# Tuning a nanobody against ribosomal protein L7A

The target is ribosomal protein L7A from Hamiltosporidium: MKQTLESDIFDIKKLEKEQSDKILNILKDSNSYLTTYNQLMNIYEDIHGKRVSYIFVCQDDIQHTFIFQHLPLFARHYNIKLYKFPKGTQKVIEKICNKKFVNIISIFKDDPITVKIEKIFLL

The starting nanobody, numbered sequentially along its chain: QVQLQESGGGLVQAGGSLRLSCTTSGRTSLIGQVSWFRQAPGEEREFVGAINTTGGSTYYADSVKGRFTISRDNAKNTFYLQMNSLKTEDTAVYYCAATFKFDSRRAEDFKYWGQGTQVTVSS

Predicted complex (target, then binder):
């Protein structure tokens, strides 16, 4: 009885194309989010630090799998909503952020854009 | 969030071997990296080596490469530093340290520290 629960490697839920496009438009209008894995870890090591509501990753564009193995456990532990962008999105995100090698976006819980993102997931 | 405790230090003759242990507790599933540092009297803490907890890759300072090996027990809560071919210049207080981050080498990158264990290598 360990197939589903043990082999559930916390596959990261993929955004629908429409959801992805809406999130990218929101990101264009702000620069208040974190863009690296270690930035995210630094704030969580501080028990009084800021908290995030959403993490979006470019898992399908990157070969560094060990970071993406750690994130699902991390997100579950802190009750963070974790999604991945469709393949091909990393190049767009790098242009939006004007930075190279952006593979993760973390949205602060207290940031107004969290409310905009929540609306994307309402039915 | 993470507590660490070193053990296994002591007095050993040059050319000998010693194994240090680092026992972790608390939020151990969130640890991305465990590292060993050492500090001789009057000197700054020196990076010795590290293990990334996902995948188990290790890396070492040039001064100990080939002589020291870092490993982890099956229960994944204890880390070892196997020190072989010890030299008098290996005399120091040895610390284990942990972070949620990966690929960190500087002492300031680590949030969680043990209290240290003394290793003395006599000629």
């Amino acid at each position: 009885m360990k197939q589903t629960l043990e082999s559930d490697i916390f596959d990261i839920k993929k955004l629908e194309k429409e959801q992805s496009d809406k999130i990218l438009n929101i990101l264009k209008d702000s620069n208040s989010y974190l863009t690296t894995y270690n930035q995210l870890m630094n704030i969580y090591e501080d028990i009084h630090g800021k908290r995030v509501s959403y993490i979006f990753v470019c898992q399908d564009d990157i070969q560094h799998t060990f970071i993406f193995q750690h994130l699902p456990l991390f997100a579950r532990h802190y009750n963070i909503k974790l999604y991945k962008f469709p393949k091909g999105t990393q190049k767009v995100i790098e242009k939006i952020c004007n930075k190279k090698f952006v593979n993760i976006i973390s949205i602060f819980k207290d940031d107004p854009i969290t409310v905009k993102i929540e609306k994307i997931f309402l039915l | 969030q993470v507590q660490l405790q070193e053990s296994g230090g002591g007095l050993v003759q040059a050319g000998g071997s010693l194994r240090l242990s680092c026992t972790t507790s608390g939020r151990t599933s969130l640890i991305g990296q465990v590292s060993w540092f050492r500090q001789a009297p009057g000197e700054e803490r020196e990076f010795v080596g590290a293990i990334n907890t996902t995948g188990g890759s290790t890396y070492y300072a040039d001064s100990v490469k080939g002589r020291f090996t870092i490993s982890r027990d099956n229960a994944k809560n204890t880390f070892y530093l196997q020190m072989n071919s010890l030299k008098t210049e290996d005399t120091a207080v040895y610390y284990c340290a942990a972070t949620f981050k990966f690929d960190s080498r500087r002492a300031e990158d680590f949030k969680y520290w043990g209290q240290g264990t003394q290793v003395t290598v006599s000629s």

Structures and outcomes alike come from a prediction model's assessment of the interface, with nothing measured in a lab.

## CDR1 and its neighboring loops

The first candidate combines L30F in CDR1 with K111R in CDR3 and ranks far higher than the start. Like the leucine before it, F30 lies against the target's F74, H77 and Y78, while the backbone hydrogen bond to target H70 passes to binder S29. R111 rests on target E45, as the lysine does. A ring plausibly suits the aromatic patch, though neither substitution is tested alone. This design becomes the running best, the base for new candidates until one outranks it.

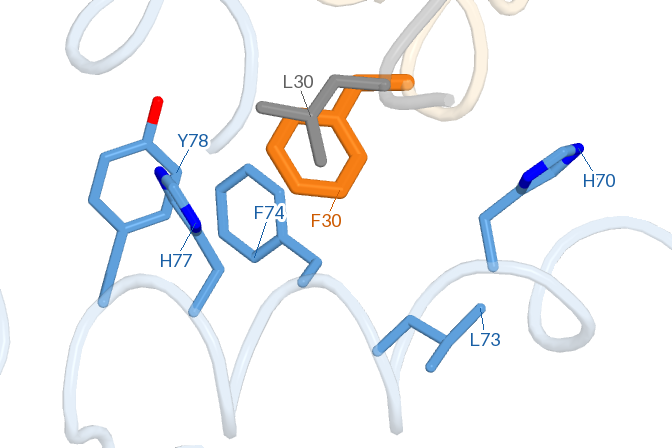
L30F beside target H70, F74, H77 and Y78, with the old side chain gray, the new one orange and target residues blue. Throughout, dashed lines are the polar contacts of just the one model drawn; some don't hold up in repeat predictions, and the text doesn't count them.

Pairing F30M with K101H in CDR3 ranks far lower. In the running best, K101 touches target N38, hydrogen-bonds to N42 and forms a salt bridge with E45. Histidine is shorter and mostly neutral, and methionine has no ring, but the candidate cannot be placed reliably, so its contacts are unknown.

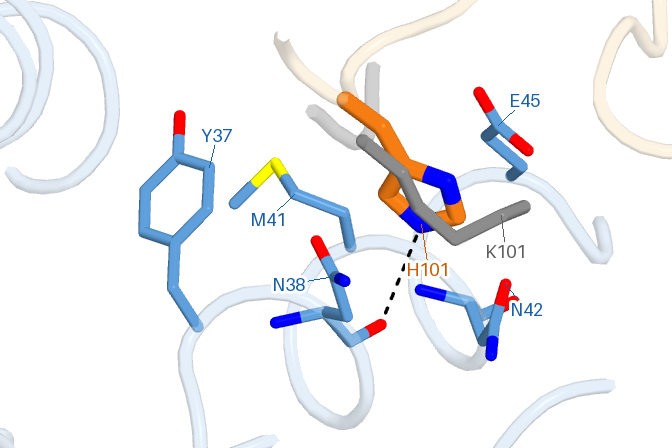
K101H near target N38, M41, N42 and E45.

With F30L and the CDR2 substitution T54G, the design ranks much worse. L30 still meets the aromatic patch and takes the bond to target H70 back from binder S29. T54 contacts target F66, Q69 and H70 and hydrogen-bonds to the F66 backbone, whereas glycine only grazes F66 and Q69. Either smaller residue could loosen the fit.

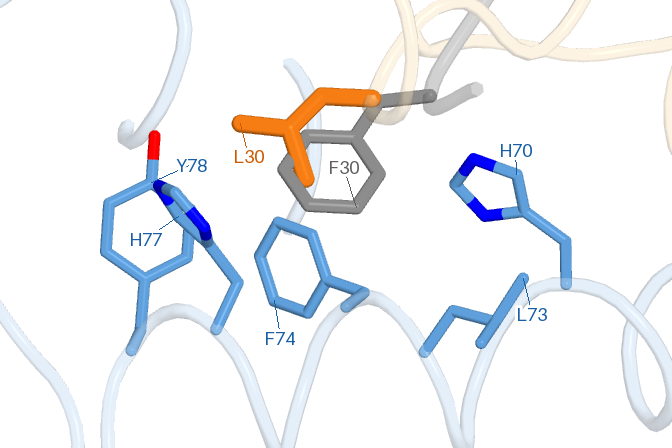
F30L beside target H70, F74, H77 and Y78.

## CDR3 along the target helix from Y37 to E45

K101G together with R111K ranks far below the running best. No dependable pose emerges, but glycine has no side chain to offer target N42 or E45, a likely cost.

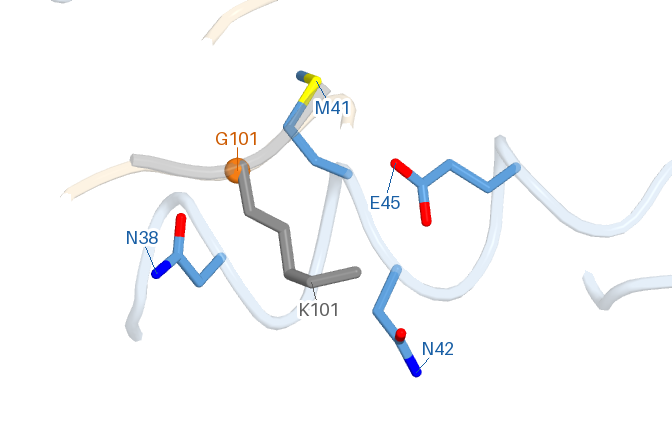
K101G, laid onto the earlier design's pose, near target N38, N42 and E45.

K101R alone ranks much lower. Arginine keeps the positive charge and the contact with target N38, yet loses both the hydrogen bond to N42 and the salt bridge with E45. Charge is apparently not enough: lysine's compact tip may fit where arginine's broad, flat group cannot.

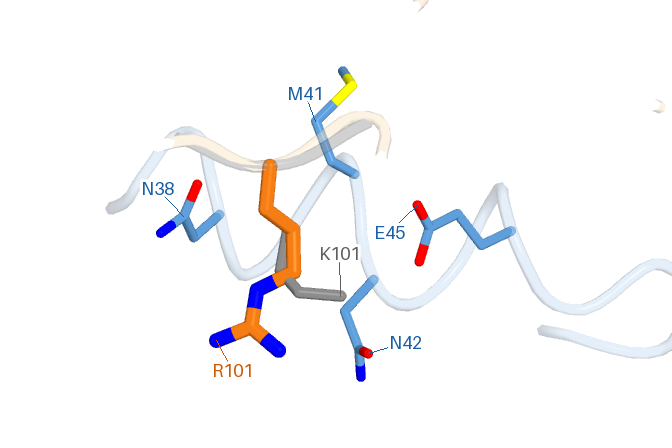
K101R beside target N38, M41, N42 and E45.

The substitution S104V ranks higher and is carried forward. Serine has no consistent contact with the target, and valine only brushes its N38. Elsewhere, binder Y112 gains a hydrogen bond to the backbone of target E45. The branched valine may help shape the loop, since its own contact explains little.

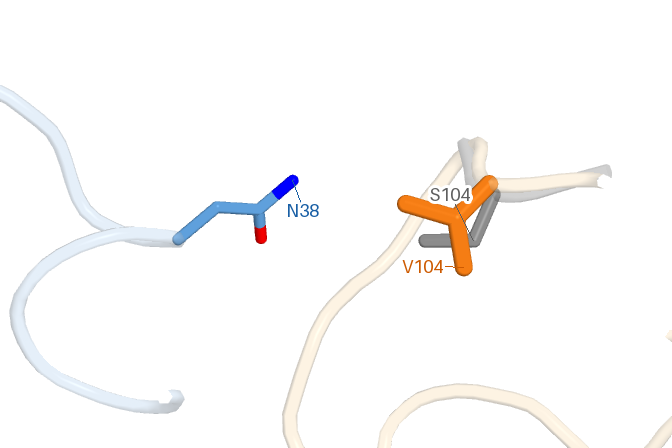
S104V next to target N38.

A candidate carrying F100V ranks far worse. F100 sits against target M41, Y44 and E45, and its backbone hydrogen-bonds to E45. The valine variant has no trustworthy pose, but its short side chain presumably cannot cover the surface that the ring does.

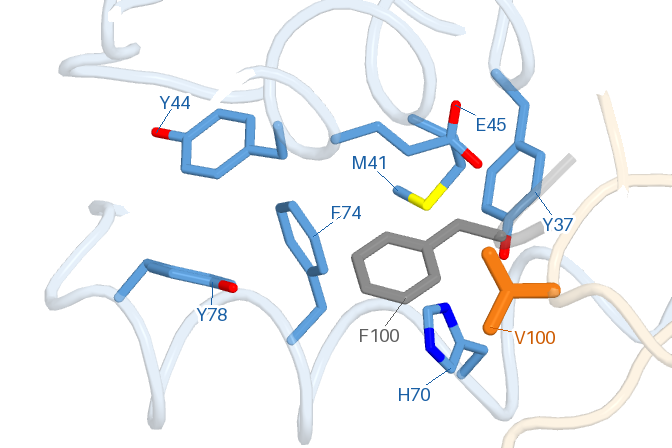
F100V among target residues including M41, Y44, E45 and Y78.

## The loops across both helical surfaces

Combining R27L in CDR1 with T54Y ranks better, and both enter the running best. R27 leans on target H77, while leucine only skims H77 and Y78. Y54 keeps threonine's contacts with target F66 and Q69 but drops a hydrogen bond to H70. A ring beside F66 may be favorable, although the contacts show no clear gain and cannot divide the credit.

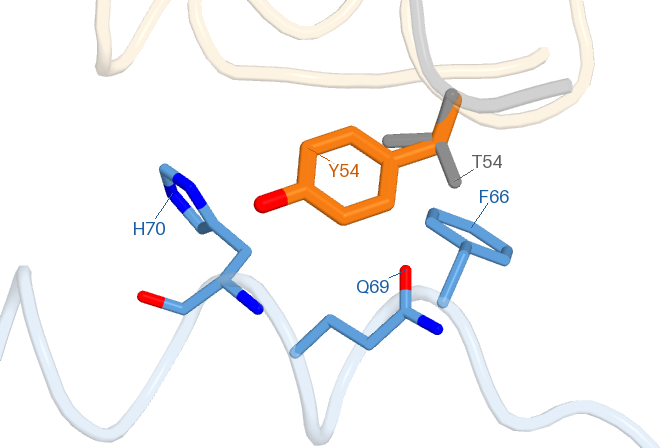
T54Y beside target F66, Q69 and H70.

K101S with Y112A ranks far lower. Serine hydrogen-bonds to target N38 and N42 but cannot form lysine's salt bridge with E45. Alanine gives up the tyrosine's packing on E45 and its bond to that residue's backbone, and binder R111 loses a salt bridge it has been making with target D46. Binder S29 regains its bond to target H70, but the losses at the acidic pair seem to outweigh this.

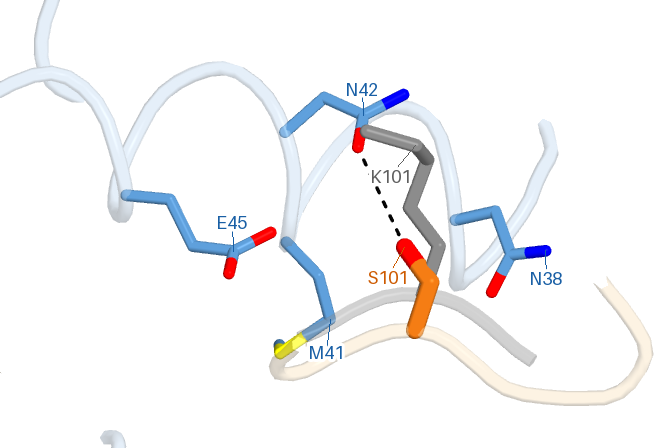
K101S near target N38, N42 and E45.

Making Y54F and R111K together leaves the rank about level, so neither is kept. F54 stays on target F66 and touches H70 in place of Q69. K111 retains contact with target E45 but loses D46. Neither the tyrosine hydroxyl nor the D46 salt bridge appears essential here.

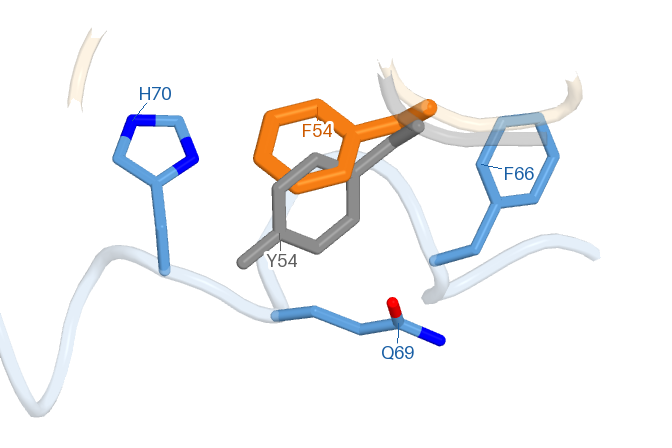
Y54F beside target F66, Q69 and H70.

On its own, F30T ranks lower. Phenylalanine spans target L73, F74, H77 and Y78, whereas threonine leaves that patch and scarcely reaches H70. Binder L27 settles onto target H77, and binder Y112 loses its packing on E45. This single substitution suggests that the patch prefers a large nonpolar side chain to a small polar one.

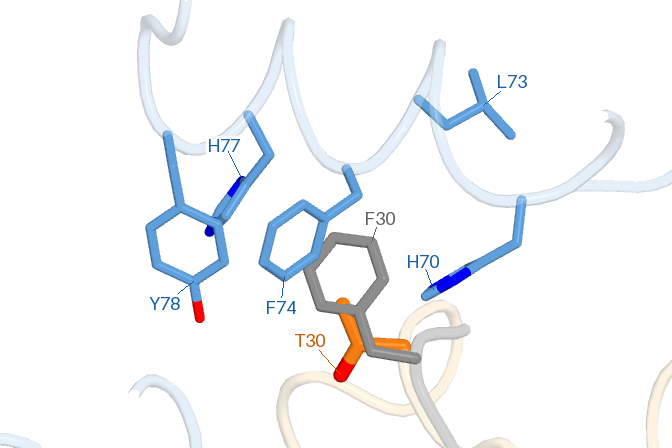
F30T near target H70, L73, F74, H77 and Y78.

The candidate with K101Q and R111H ranks much worse. Glutamine preserves the contact with target N38 and the hydrogen bond to N42, and histidine still touches E45, but the salt bridges to E45 and D46 both disappear. A new hydrogen bond from binder Y54 to target H70 does not compensate. Largely neutral side chains seem poor replacements beside these acids.

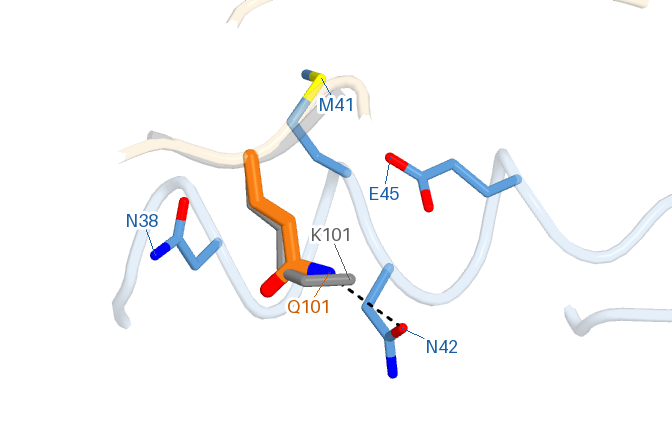
K101Q beside target N38, N42 and E45.

S29V plus F30V ranks worse. Where S29 just grazes target H70, V29 packs against L73. V30 bonds to H70 through its backbone but keeps only F74 of the ring's partners. Binder L27 gains contact with target H77, while binder R111 loses D46. Two small hydrophobic side chains apparently do not stand in for one broad ring.

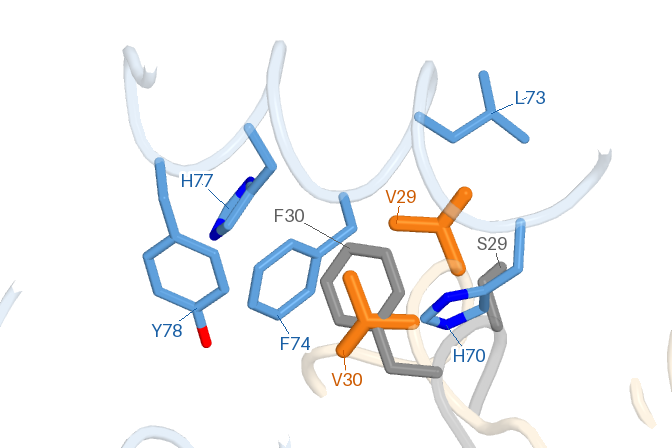
S29V and F30V near target H70, L73, F74, H77 and Y78.

When L27V accompanies F100Y, the design ranks lower. Valine loses leucine's light touch on target H77 and Y78. Y100 still covers target M41, Y44 and E45, but its backbone no longer bonds to E45. The added hydroxyl may shift the loop, though either substitution could be responsible.

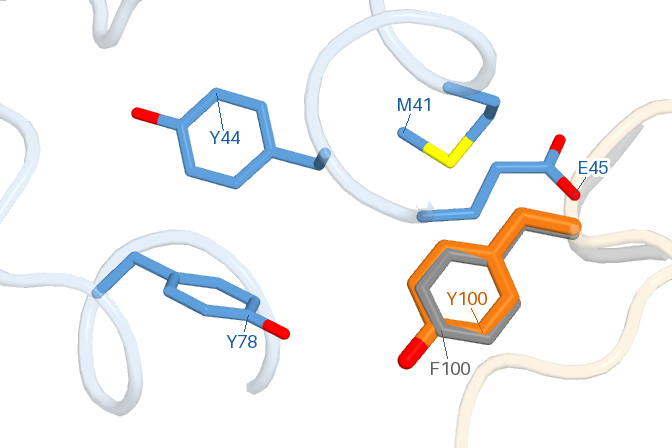
F100Y beside target M41, Y44, E45 and Y78.

Y54W with F102Y ranks about the same, and the running best stands. W54 keeps target F66 and exchanges Q69 for I67. Y102 retains phenylalanine's contact with target Y37 and its backbone bond to N38, but releases F66 and I67. This region seems to tolerate different rings, or the two effects may offset each other.

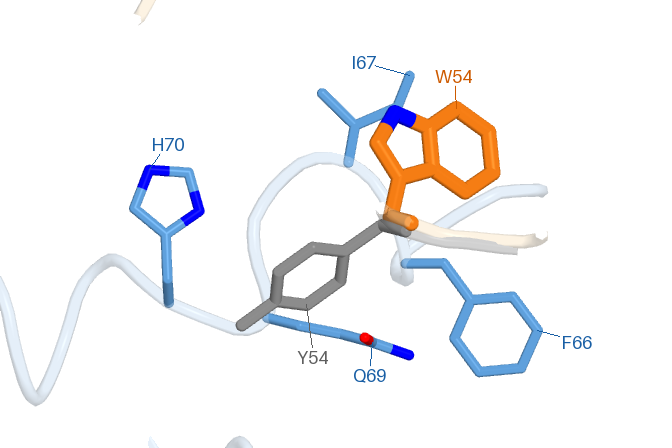
Y54W near target F66, I67, Q69 and H70.

Together, F30T and F100R rank far lower. They remove the rings that meet the target around F74 and around M41 and Y44, and the resulting pose is too uncertain to read. Because F30T alone costs less, a charged arginine on the largely nonpolar surface probably adds to the penalty.

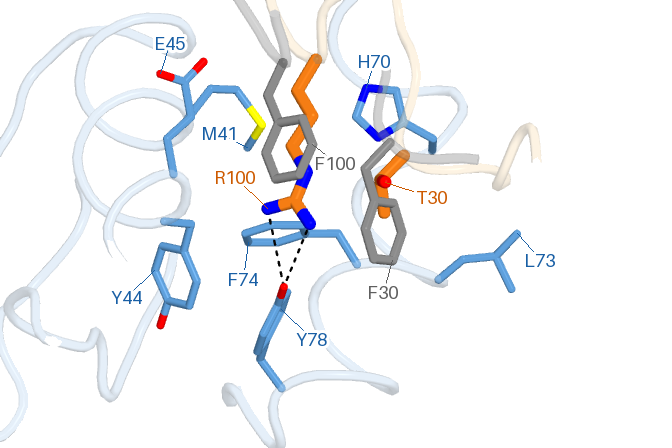
F100R and F30T among target residues including M41, Y44, F74 and Y78.

L27I combined with K101R ranks worse. Isoleucine loses the faint contacts with target H77 and Y78. R101 touches target N38 and N42 without lysine's hydrogen bond or salt bridge, and binder R111 loses its bridge to D46. This agrees with the result for K101R alone, although L27I may contribute.

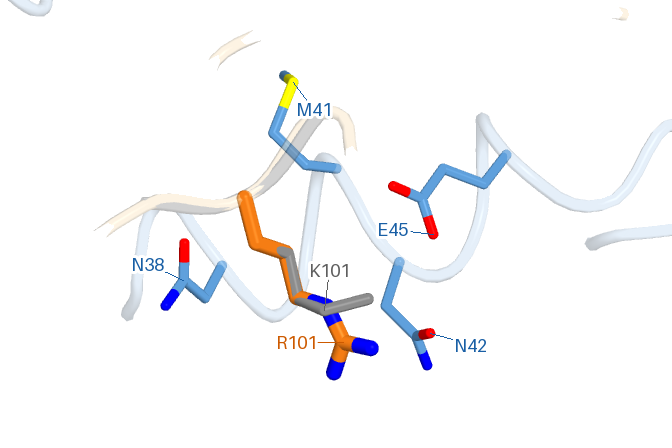
K101R near target N38, M41, N42 and E45.

## The whole interface

The best design overall carries R27L, L30F, T54Y, S104V and K111R. It ranks far higher than the start, and its interface is predicted with confidence.

Its sequence: QVQLQESGGGLVQAGGSLRLSCTTSGLTSFIGQVSWFRQAPGEEREFVGAINTYGGSTYYADSVKGRFTISRDNAKNTFYLQMNSLKTEDTAVYYCAATFKFDVRRAEDFRYWGQGTQVTVSS

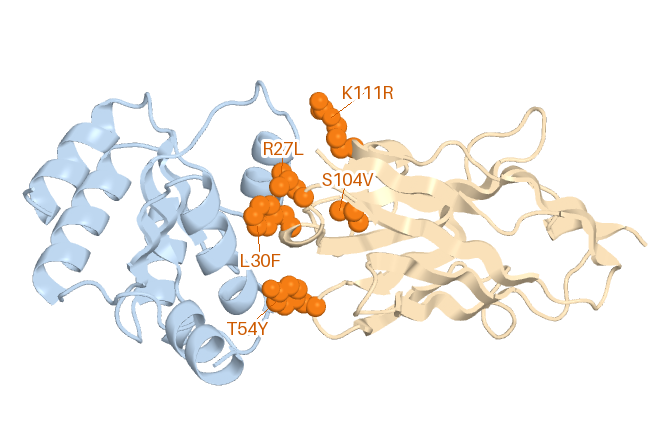
The final complex, with the target pale blue, the binder pale orange and side chains that differ from the start as orange spheres.

The predictions favor aromatic side chains on the target's nonpolar surfaces and a well-placed positive charge at its E45. In the binder, that means phenylalanine at 30 for target L73, F74, H77 and Y78, phenylalanine at 100 for M41 and Y44, and lysine at 101 to reach both N42 and E45. Rings at binder positions 54 and 102 cover the area around target F66 and Y37, with more apparent freedom in which ring is used.

Binder Q1, T99 and Y112 add modelled hydrogen bonds around target E45, and R111 pairs with D46, though lysine there seems tolerable. Valine is favored over serine at 104, perhaps indirectly. The predictions disfavor smaller side chains at 30 or 100, and every candidate that replaces K101 ranks lower, even when arginine preserves the charge.